# Nanobody variants against a bacterial large polyvalent protein-associated domain

The surface covered by this nanobody is built from helices and the loops beside them, and mixes aromatic and aliphatic side chains with charged ones. It belongs to a bacterial large polyvalent protein-associated domain-containing protein, of which the sequence below may be a single domain.

Target sequence: MTINQYEQYIQEKGWDDRFRYMLLDRMRADCDYFLGNGQIYGNHLWAENVADQIGYMKALWESFPEDGKPEWLTMEQILNYEQEMLALLAANSGSKD

Starting nanobody (VHH) sequence: EVQLVESGGGLVQPGGSLTLSCAASGSISRFLKVAWYRQAPGKKRELVAGILPLGRTNYMDSVKGRFTISRDNAKNSVYLQMNSLRAEDTAVYYCAARGILSYPFNYWGQGTLVTVSS

Computed backbone of the complex, before any changes:
Amino acid sequence: MTINQYEQYIQEKGWDDRFRYMLLDRMRADCDYFLGNGQIYGNHLWAENVADQIGYMKALWESFPEDGKPEWLTMEQILNYEQEMLALLAANSGSKD
Amino acid sequence: EVQLVESGGGLVQPGGSLTLSCAASGSISRFLKVAWYRQAPGKKRELVAGILPLGRTNYMDSVKGRFTISRDNAKNSVYLQMNSLRAEDTAVYYCAARGILSYPFNYWGQGTLVTVSS
Repeated sequence: MTINQYEQYIQEKGWDDRFRYMLLDRMRADCDYFLGNGQIYGNHLWAENVADQIGYMKALWESFPEDGKPEWLTMEQILNYEQEMLALLAANSGSKD
Repeated sequence: EVQLVESGGGLVQPGGSLTLSCAASGSISRFLKVAWYRQAPGKKRELVAGILPLGRTNYMDSVKGRFTISRDNAKNSVYLQMNSLRAEDTAVYYCAARGILSYPFNYWGQGTLVTVSS
């Protein structure tokens, strides 16, 4: 079984369920802030950049068993955050076009 | 409570090298980001280099190619290898860390002086 670097990091931390739910919710809120305020600064994200933020969110979400997935966040929503945040970042890096 | 202690500063000639060390009293793996800042007399403190848990690094433009940040989780330490030192690198160098749940850097060392002079 091959696990990616974000999954490995999460496993090595050994955080309990309560901490992982709290962190994932905080990271979701970071994504809402990023999109809702038009800010592209990665330092408002827990992971300080979009790629790592989404990678950790997917790993945290997958770390819960099927009956323990958070009701307030789906994988589809994480993928939507990824798409929208990358699009916003690309639009702003090309703002002088 | 985690404390950060810098070492390795000193007097060095232009073109020389120094290795700064930042030792953490607790597990350094509990930090999300560790960074080196520097401050010369009369100037604002500036970010020199940073390292994230998975090895992603960032550097200020003037030190790219000359300085290398690294971390050694087994030794609970972060290092700054400084090569090709110049007079403008003279400053007090600070280690700073950002905890897992903190957005600002909330742990700071006391600083170590680097003087680059003939």

All structures and binding effects described here are computed, and none is measured. The variants form a ranked series in which each trial alters the template, meaning the best design so far, and is compared with it. Residues are numbered sequentially along each chain, without an antibody numbering scheme. CDR1, CDR2 and CDR3 are the binder's variable loops.

## The target's Glu48 and Asp52

Trial 1 makes the change Lys33His in CDR1, where the lysine lies against target Glu48 and forms a salt bridge with it. This change is predicted to weaken binding greatly and is not kept. The variant cannot be placed reliably on the target. Histidine is shorter than lysine and mostly uncharged at neutral pH, so loss of the ion pair is the likely cause.

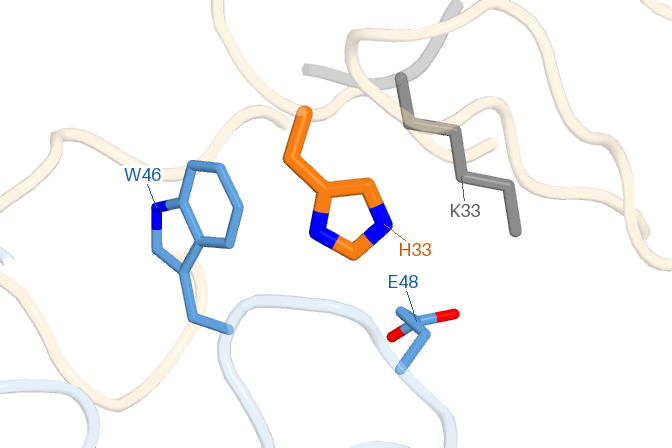
Lys33His beside target Trp46 and Glu48, with the old side chain in gray, the new one in orange and target residues in blue. Dashes in these pictures mark polar contacts in a single prediction; some don't hold up in repeat predictions, and the text doesn't count them.

Trial 2 introduces Arg56Tyr in CDR2, replacing an arginine that rests on target Asn49 and pairs with target Asp52. Under this change, predicted affinity falls steeply, and the template stands. No dependable binding position emerges. Tyrosine can donate a hydrogen bond, but it lacks the positive charge that probably suits the aspartate.

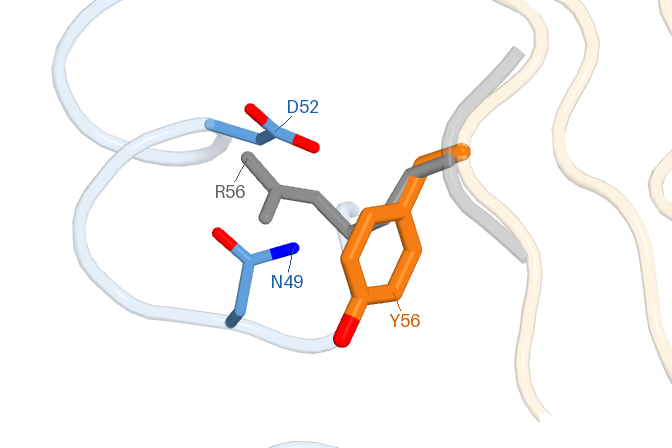
Arg56Tyr near target Asn49 and Asp52, with the variant laid onto the earlier design's pose.

## Around the target's Arg26, Trp46 and Asp52

Trial 3 tests Tyr103Arg in CDR3. The tyrosine lies along target Arg26 and hydrogen bonds to it and to target Asp30. The modelled hold on the target is tighter, and this variant becomes the template.

Arg103 keeps the packing against Arg26, forms a salt bridge with Asp30 and hydrogen bonds to the backbone of target His44. Nearby, binder Ile100 and Leu101 gain contact with target Leu23. These gains appear to outweigh the cost of bringing a positive charge close to Arg26.

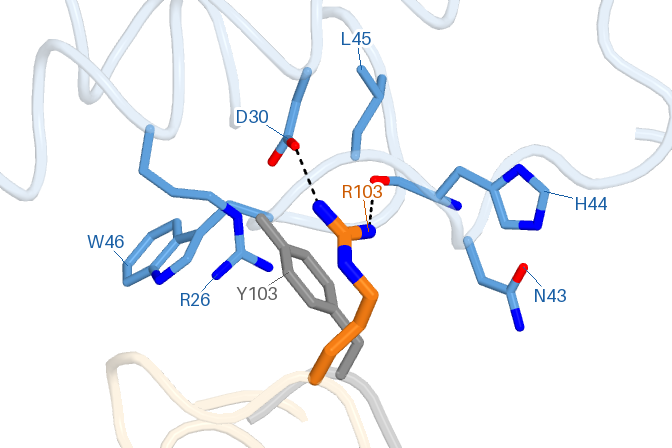
Tyr103Arg among target residues including Arg26, Asp30 and His44.

Trial 4 combines Leu32Ile in CDR1 with Pro53Asn in CDR2. The leucine sits against target Trp46, and the proline against target Tyr9. Together the changes weaken predicted binding, and neither is retained.

Ile32 still meets Trp46, while Asn53 stays against Tyr9 and adds hydrogen bonds to target Tyr9 and Tyr56. However, binder Ile100 and Leu101 lose contact with target Leu23. New hydrogen bonds may not repay lost hydrophobic packing elsewhere, though the effect cannot be assigned to either change alone.

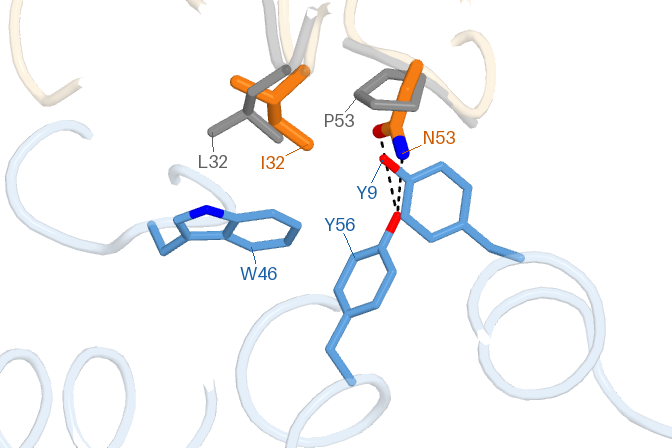
Leu32Ile and Pro53Asn with target Tyr9, Trp46 and Tyr56.

Trial 5 makes Arg103His, replacing the arginine that touches target Arg26, Asp30 and the His44 backbone. Computed affinity goes down, so arginine stays. His103 lies against Arg26 and hydrogen bonds to it, but the links to Asp30 and His44 disappear, as does CDR3's contact with target Leu23. Of tyrosine, histidine and arginine, only the last offers Asp30 a full positive charge, which may explain the preference.

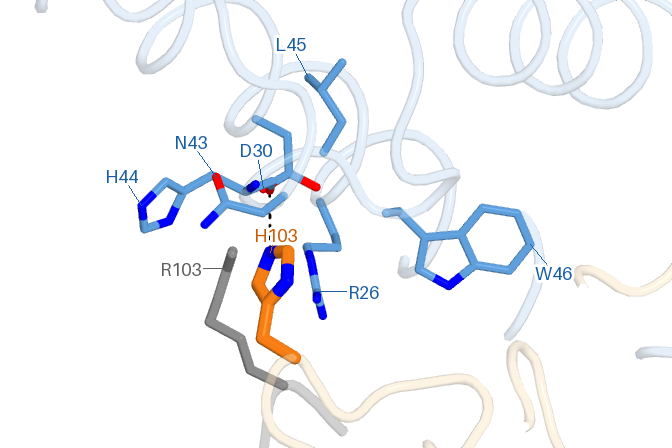
Arg103His with target Arg26, Asp30 and the stretch from Asn43 to Trp46.

Trial 6 applies Arg56Tyr and Arg103His together, replacing the salt-bridge partners of target Asp52 and Asp30, respectively. The predicted hold is far looser, and the template is unchanged. The model settles on no trustworthy complex. Each change was unfavorable alone, and the result is consistent with these acidic sites needing positive partners.

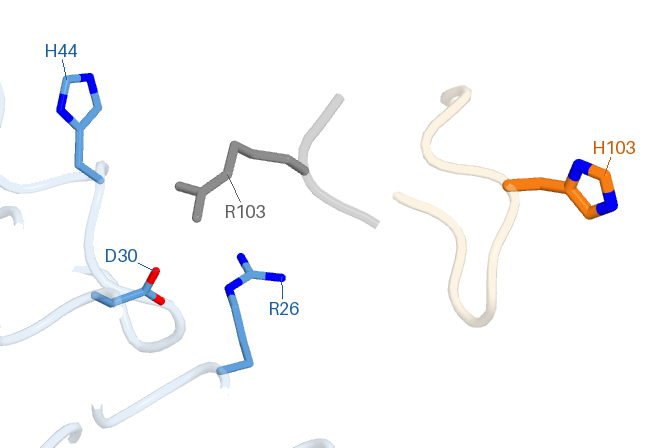
Arg103His near target Arg26, Asp30 and His44, with the variant superposed on the earlier design's pose.

Trial 7 tests Arg56Asn at the binder position that contacts target Asn49 and Asp52. This CDR2 change sharply weakens computed binding and is dropped. Its contacts are too uncertain to describe. Since a small amide and a large aromatic ring both fare poorly here, arginine's combination of reach and charge is probably what matters.

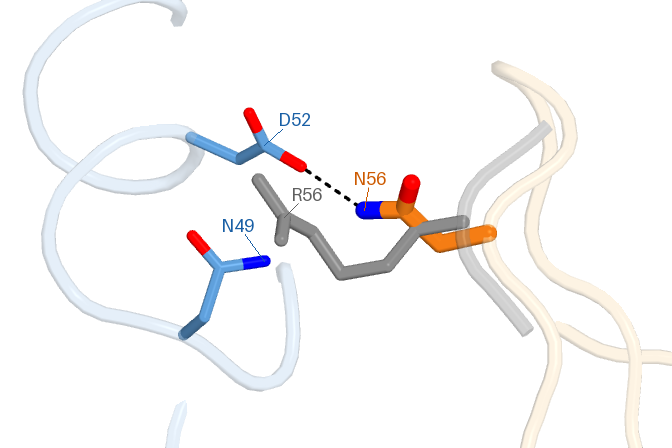
Arg56Asn beside target Asn49 and Asp52.

Trial 8 introduces Leu32Asn in CDR1, where the leucine leans on target Trp46. With this change, predicted affinity rises greatly, and the variant becomes the template, now carrying Asn32 and Arg103.

Asn32 remains against Trp46 and also hydrogen bonds to its backbone. Elsewhere, binder Asn58 gains a hydrogen bond to target Glu48. Asparagine is close to leucine in shape, so it plausibly fills the same space while satisfying a polar backbone group, which neither leucine nor isoleucine can do with its side chain.

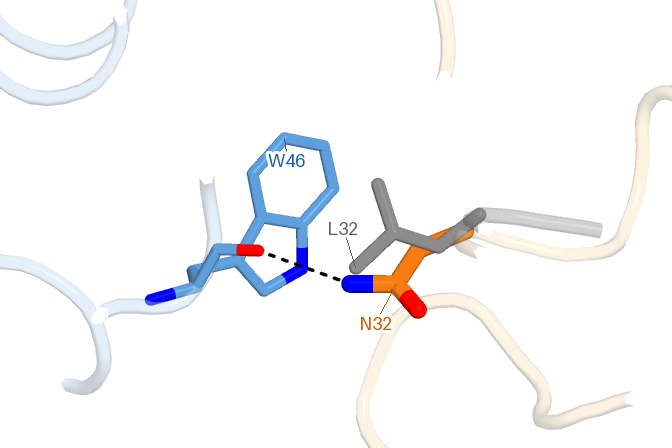
Leu32Asn next to target Trp46.

## The target's N-terminal helix and neighboring surface

Trial 9 pairs Leu54Tyr with Arg103Lys. Binder Leu54 nestles among target Gln5, Tyr6, Tyr9 and Tyr56, while Arg103 engages target Asp30 and the His44 backbone, close to Arg26. The expected hold on the target is much looser, and both changes are discarded.

No reliable arrangement of the complex is found. Tyrosine may be too bulky for the leucine's site, and lysine keeps arginine's charge without its reach or hydrogen-bonding geometry. The trial does not separate these possibilities.

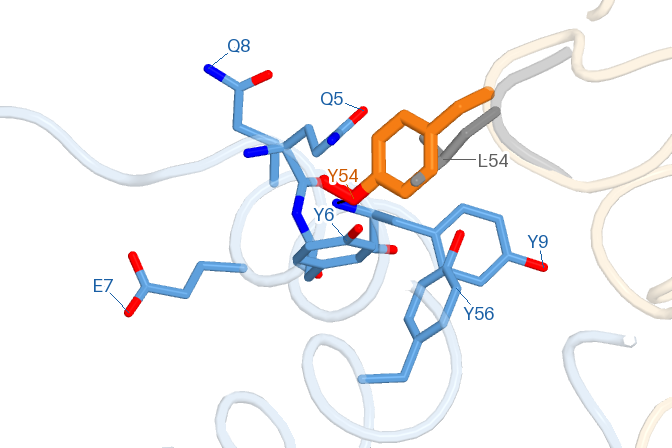
Leu54Tyr with target Gln5 through Tyr9 and target Tyr56.

Trial 10 reverses a charge in CDR1 with Arg30Asp, at a residue that only grazes target Lys13. The change leaves predicted binding about as it is, and the template keeps Arg30. The new aspartate likewise makes only marginal contact with Lys13. Opposite charges probably gain little when they hardly meet and water can screen them.

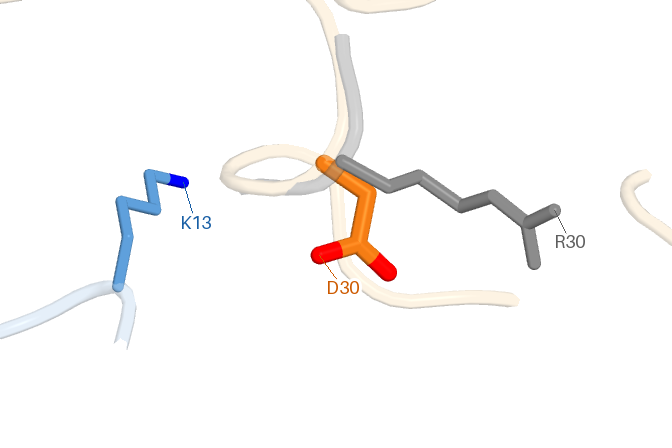
Arg30Asp near target Lys13.

Trial 11 makes Leu52Gly and Pro53Val in CDR2, where the leucine lies against target Glu48 and the proline against target Tyr9. Under the pair, modelled affinity drops steeply, and the template stands. The binder's position becomes uncertain. Glycine removes a packing side chain, and both changes allow the backbone more freedom, so the loop may lose the shape that fits this surface.

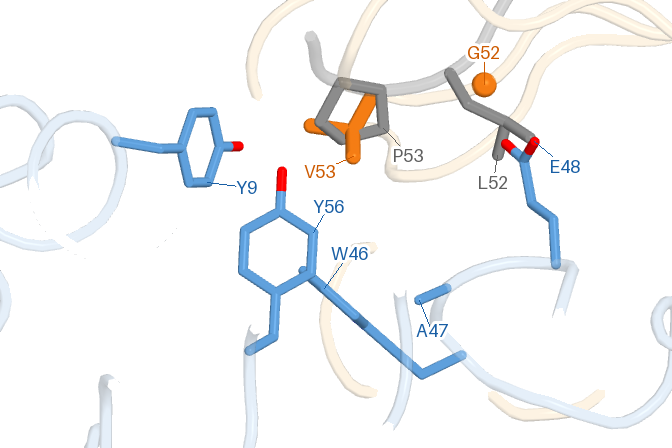
Leu52Gly and Pro53Val with target residues including Tyr9, Trp46 and Glu48.

Trial 12 alters CDR3 with Ile100Val and Leu101Trp. Ile100 contacts target Trp15, Phe19, Leu23 and Trp46, and Leu101 contacts target Phe19, Met22 and Leu23. Their backbones hydrogen bond to target Trp46 and Arg26, respectively. The computed hold is far looser, and neither change is carried forward.

The variant yields no credible binding geometry. Valine could leave a gap in this hydrophobic patch and tryptophan could overfill it, and either might displace the backbone hydrogen bonds.

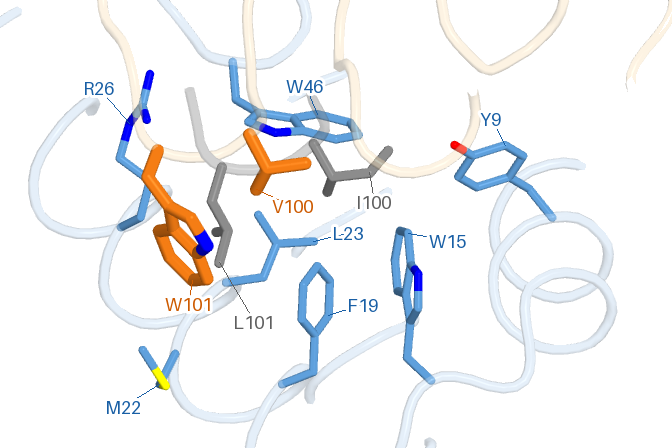
Ile100Val and Leu101Trp among target residues including Trp15, Phe19, Met22, Leu23 and Trp46.

Trial 13 combines Leu54Ile in CDR2 with Pro104Asp in CDR3. The leucine touches target Gln5, Tyr6, Tyr9 and Tyr56, whereas the proline has no persistent contact with the target. These changes strengthen predicted binding, and both enter the template.

Ile54 stays against Gln5, Tyr6 and Tyr9 but no longer reaches Tyr56, and Asp104 finds no lasting partner on the target. Binder Arg56 also loses its contact with target Asn49. The contacts do not explain the improvement, and neither change can be credited alone.

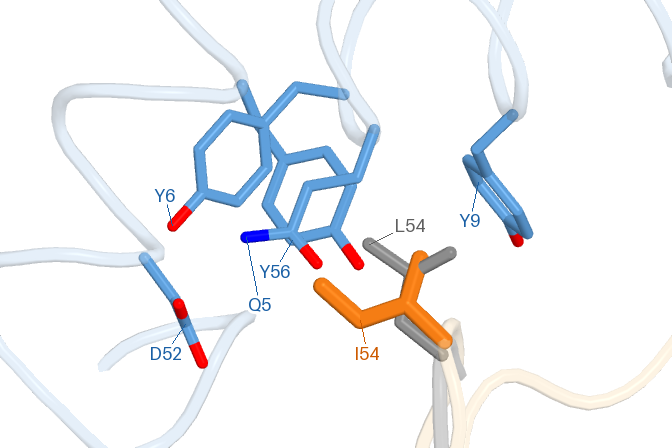
Leu54Ile with target Gln5, Tyr6, Tyr9, Asp52 and Tyr56.

## The target loop from Trp46 to Glu48

Trial 14 tests Asn32Tyr with Pro53Leu. Asn32 touches target Trp46 and hydrogen bonds to its backbone, and Pro53 now lies against both Tyr9 and Trp46 of the target. With these changes, expected affinity falls sharply, so the template is retained. The new side chains cannot be located with any certainty. Both are larger and may crowd Trp46, and tyrosine is unlikely to reproduce the asparagine's hydrogen bond.

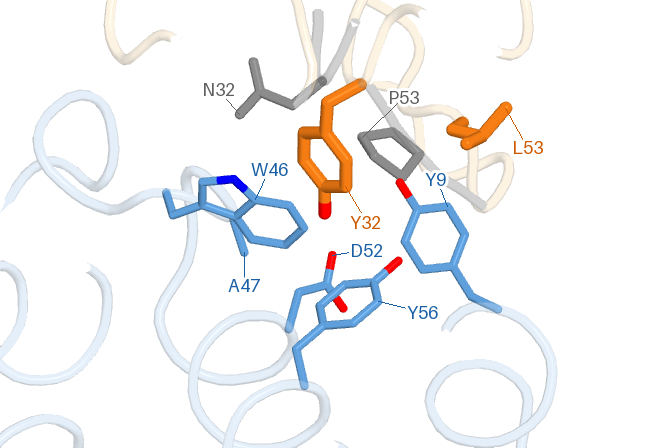
Asn32Tyr and Pro53Leu near target Tyr9, Trp46 and Ala47.

Trial 15 introduces Leu52Asn and Pro53Trp, replacing the leucine against target Glu48 and the proline against target Tyr9 and Trp46. The predicted hold is much looser, and the pair is set aside. No well-defined complex results. Tryptophan may not fit the proline's space, and asparagine may pack less well than leucine, but their separate effects are unknown.

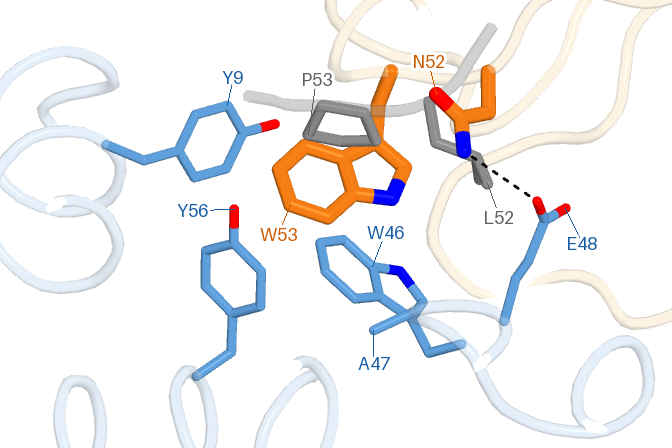
Leu52Asn and Pro53Trp with target Tyr9, Trp46, Ala47, Glu48 and Tyr56.

Trial 16 makes Arg98Leu in CDR3, where the arginine forms a salt bridge with target Glu48. The change weakens modelled binding and is not kept. Leu98 makes no sustained contact with the target, so the lost ion pair is the likely reason.

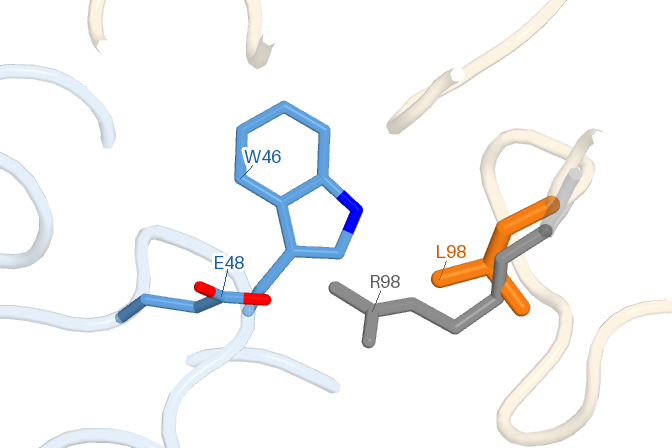
Arg98Leu beside target Trp46 and Glu48.

## The whole interface

The best design of the series is the variant from trial 13, which carries Leu32Asn, Leu54Ile, Tyr103Arg and Pro104Asp. It is predicted to bind far better than the starting design, and its interface is modelled with confidence.

Final sequence: EVQLVESGGGLVQPGGSLTLSCAASGSISRFNKVAWYRQAPGKKRELVAGILPIGRTNYMDSVKGRFTISRDNAKNSVYLQMNSLRAEDTAVYYCAARGILSRDFNYWGQGTLVTVSS

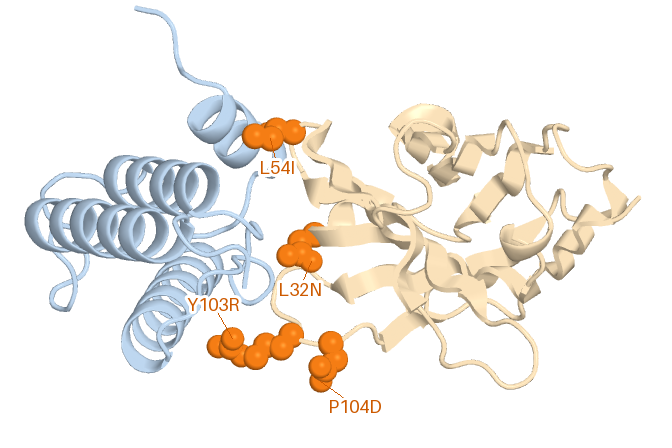
The final complex, with the target in pale blue, the binder in pale orange and the side chains that differ from the start as orange spheres.

The predictions favor long, positively charged side chains opposite the target's acidic residues: binder Lys33 and Arg98 at Glu48, Arg56 at Asp52, and Arg103 at Asp30. At binder position 32 they favor a compact amide that can touch target Trp46 while hydrogen bonding to its backbone. Each of these preferences is supported by a change made alone.

The evidence on nonpolar contacts comes from paired changes and is less specific. It favors keeping binder Ile100 and Leu101 on the hydrophobic patch around target Phe19 and Leu23, Leu52 against target Glu48, and Pro53 against target Tyr9 and Trp46. A branched aliphatic residue at binder position 54 suits the target's N-terminal helix, with isoleucine favored in company with Asp104. Binder position 30 tolerates either arginine or aspartate.

The predictions argue against replacing the salt-bridging residues with neutral ones. More tentatively, they also disfavor removing Pro53 or placing bulky aromatic side chains at binder positions 32, 53, 54 and 101, even though the target surface there is itself rich in aromatic rings.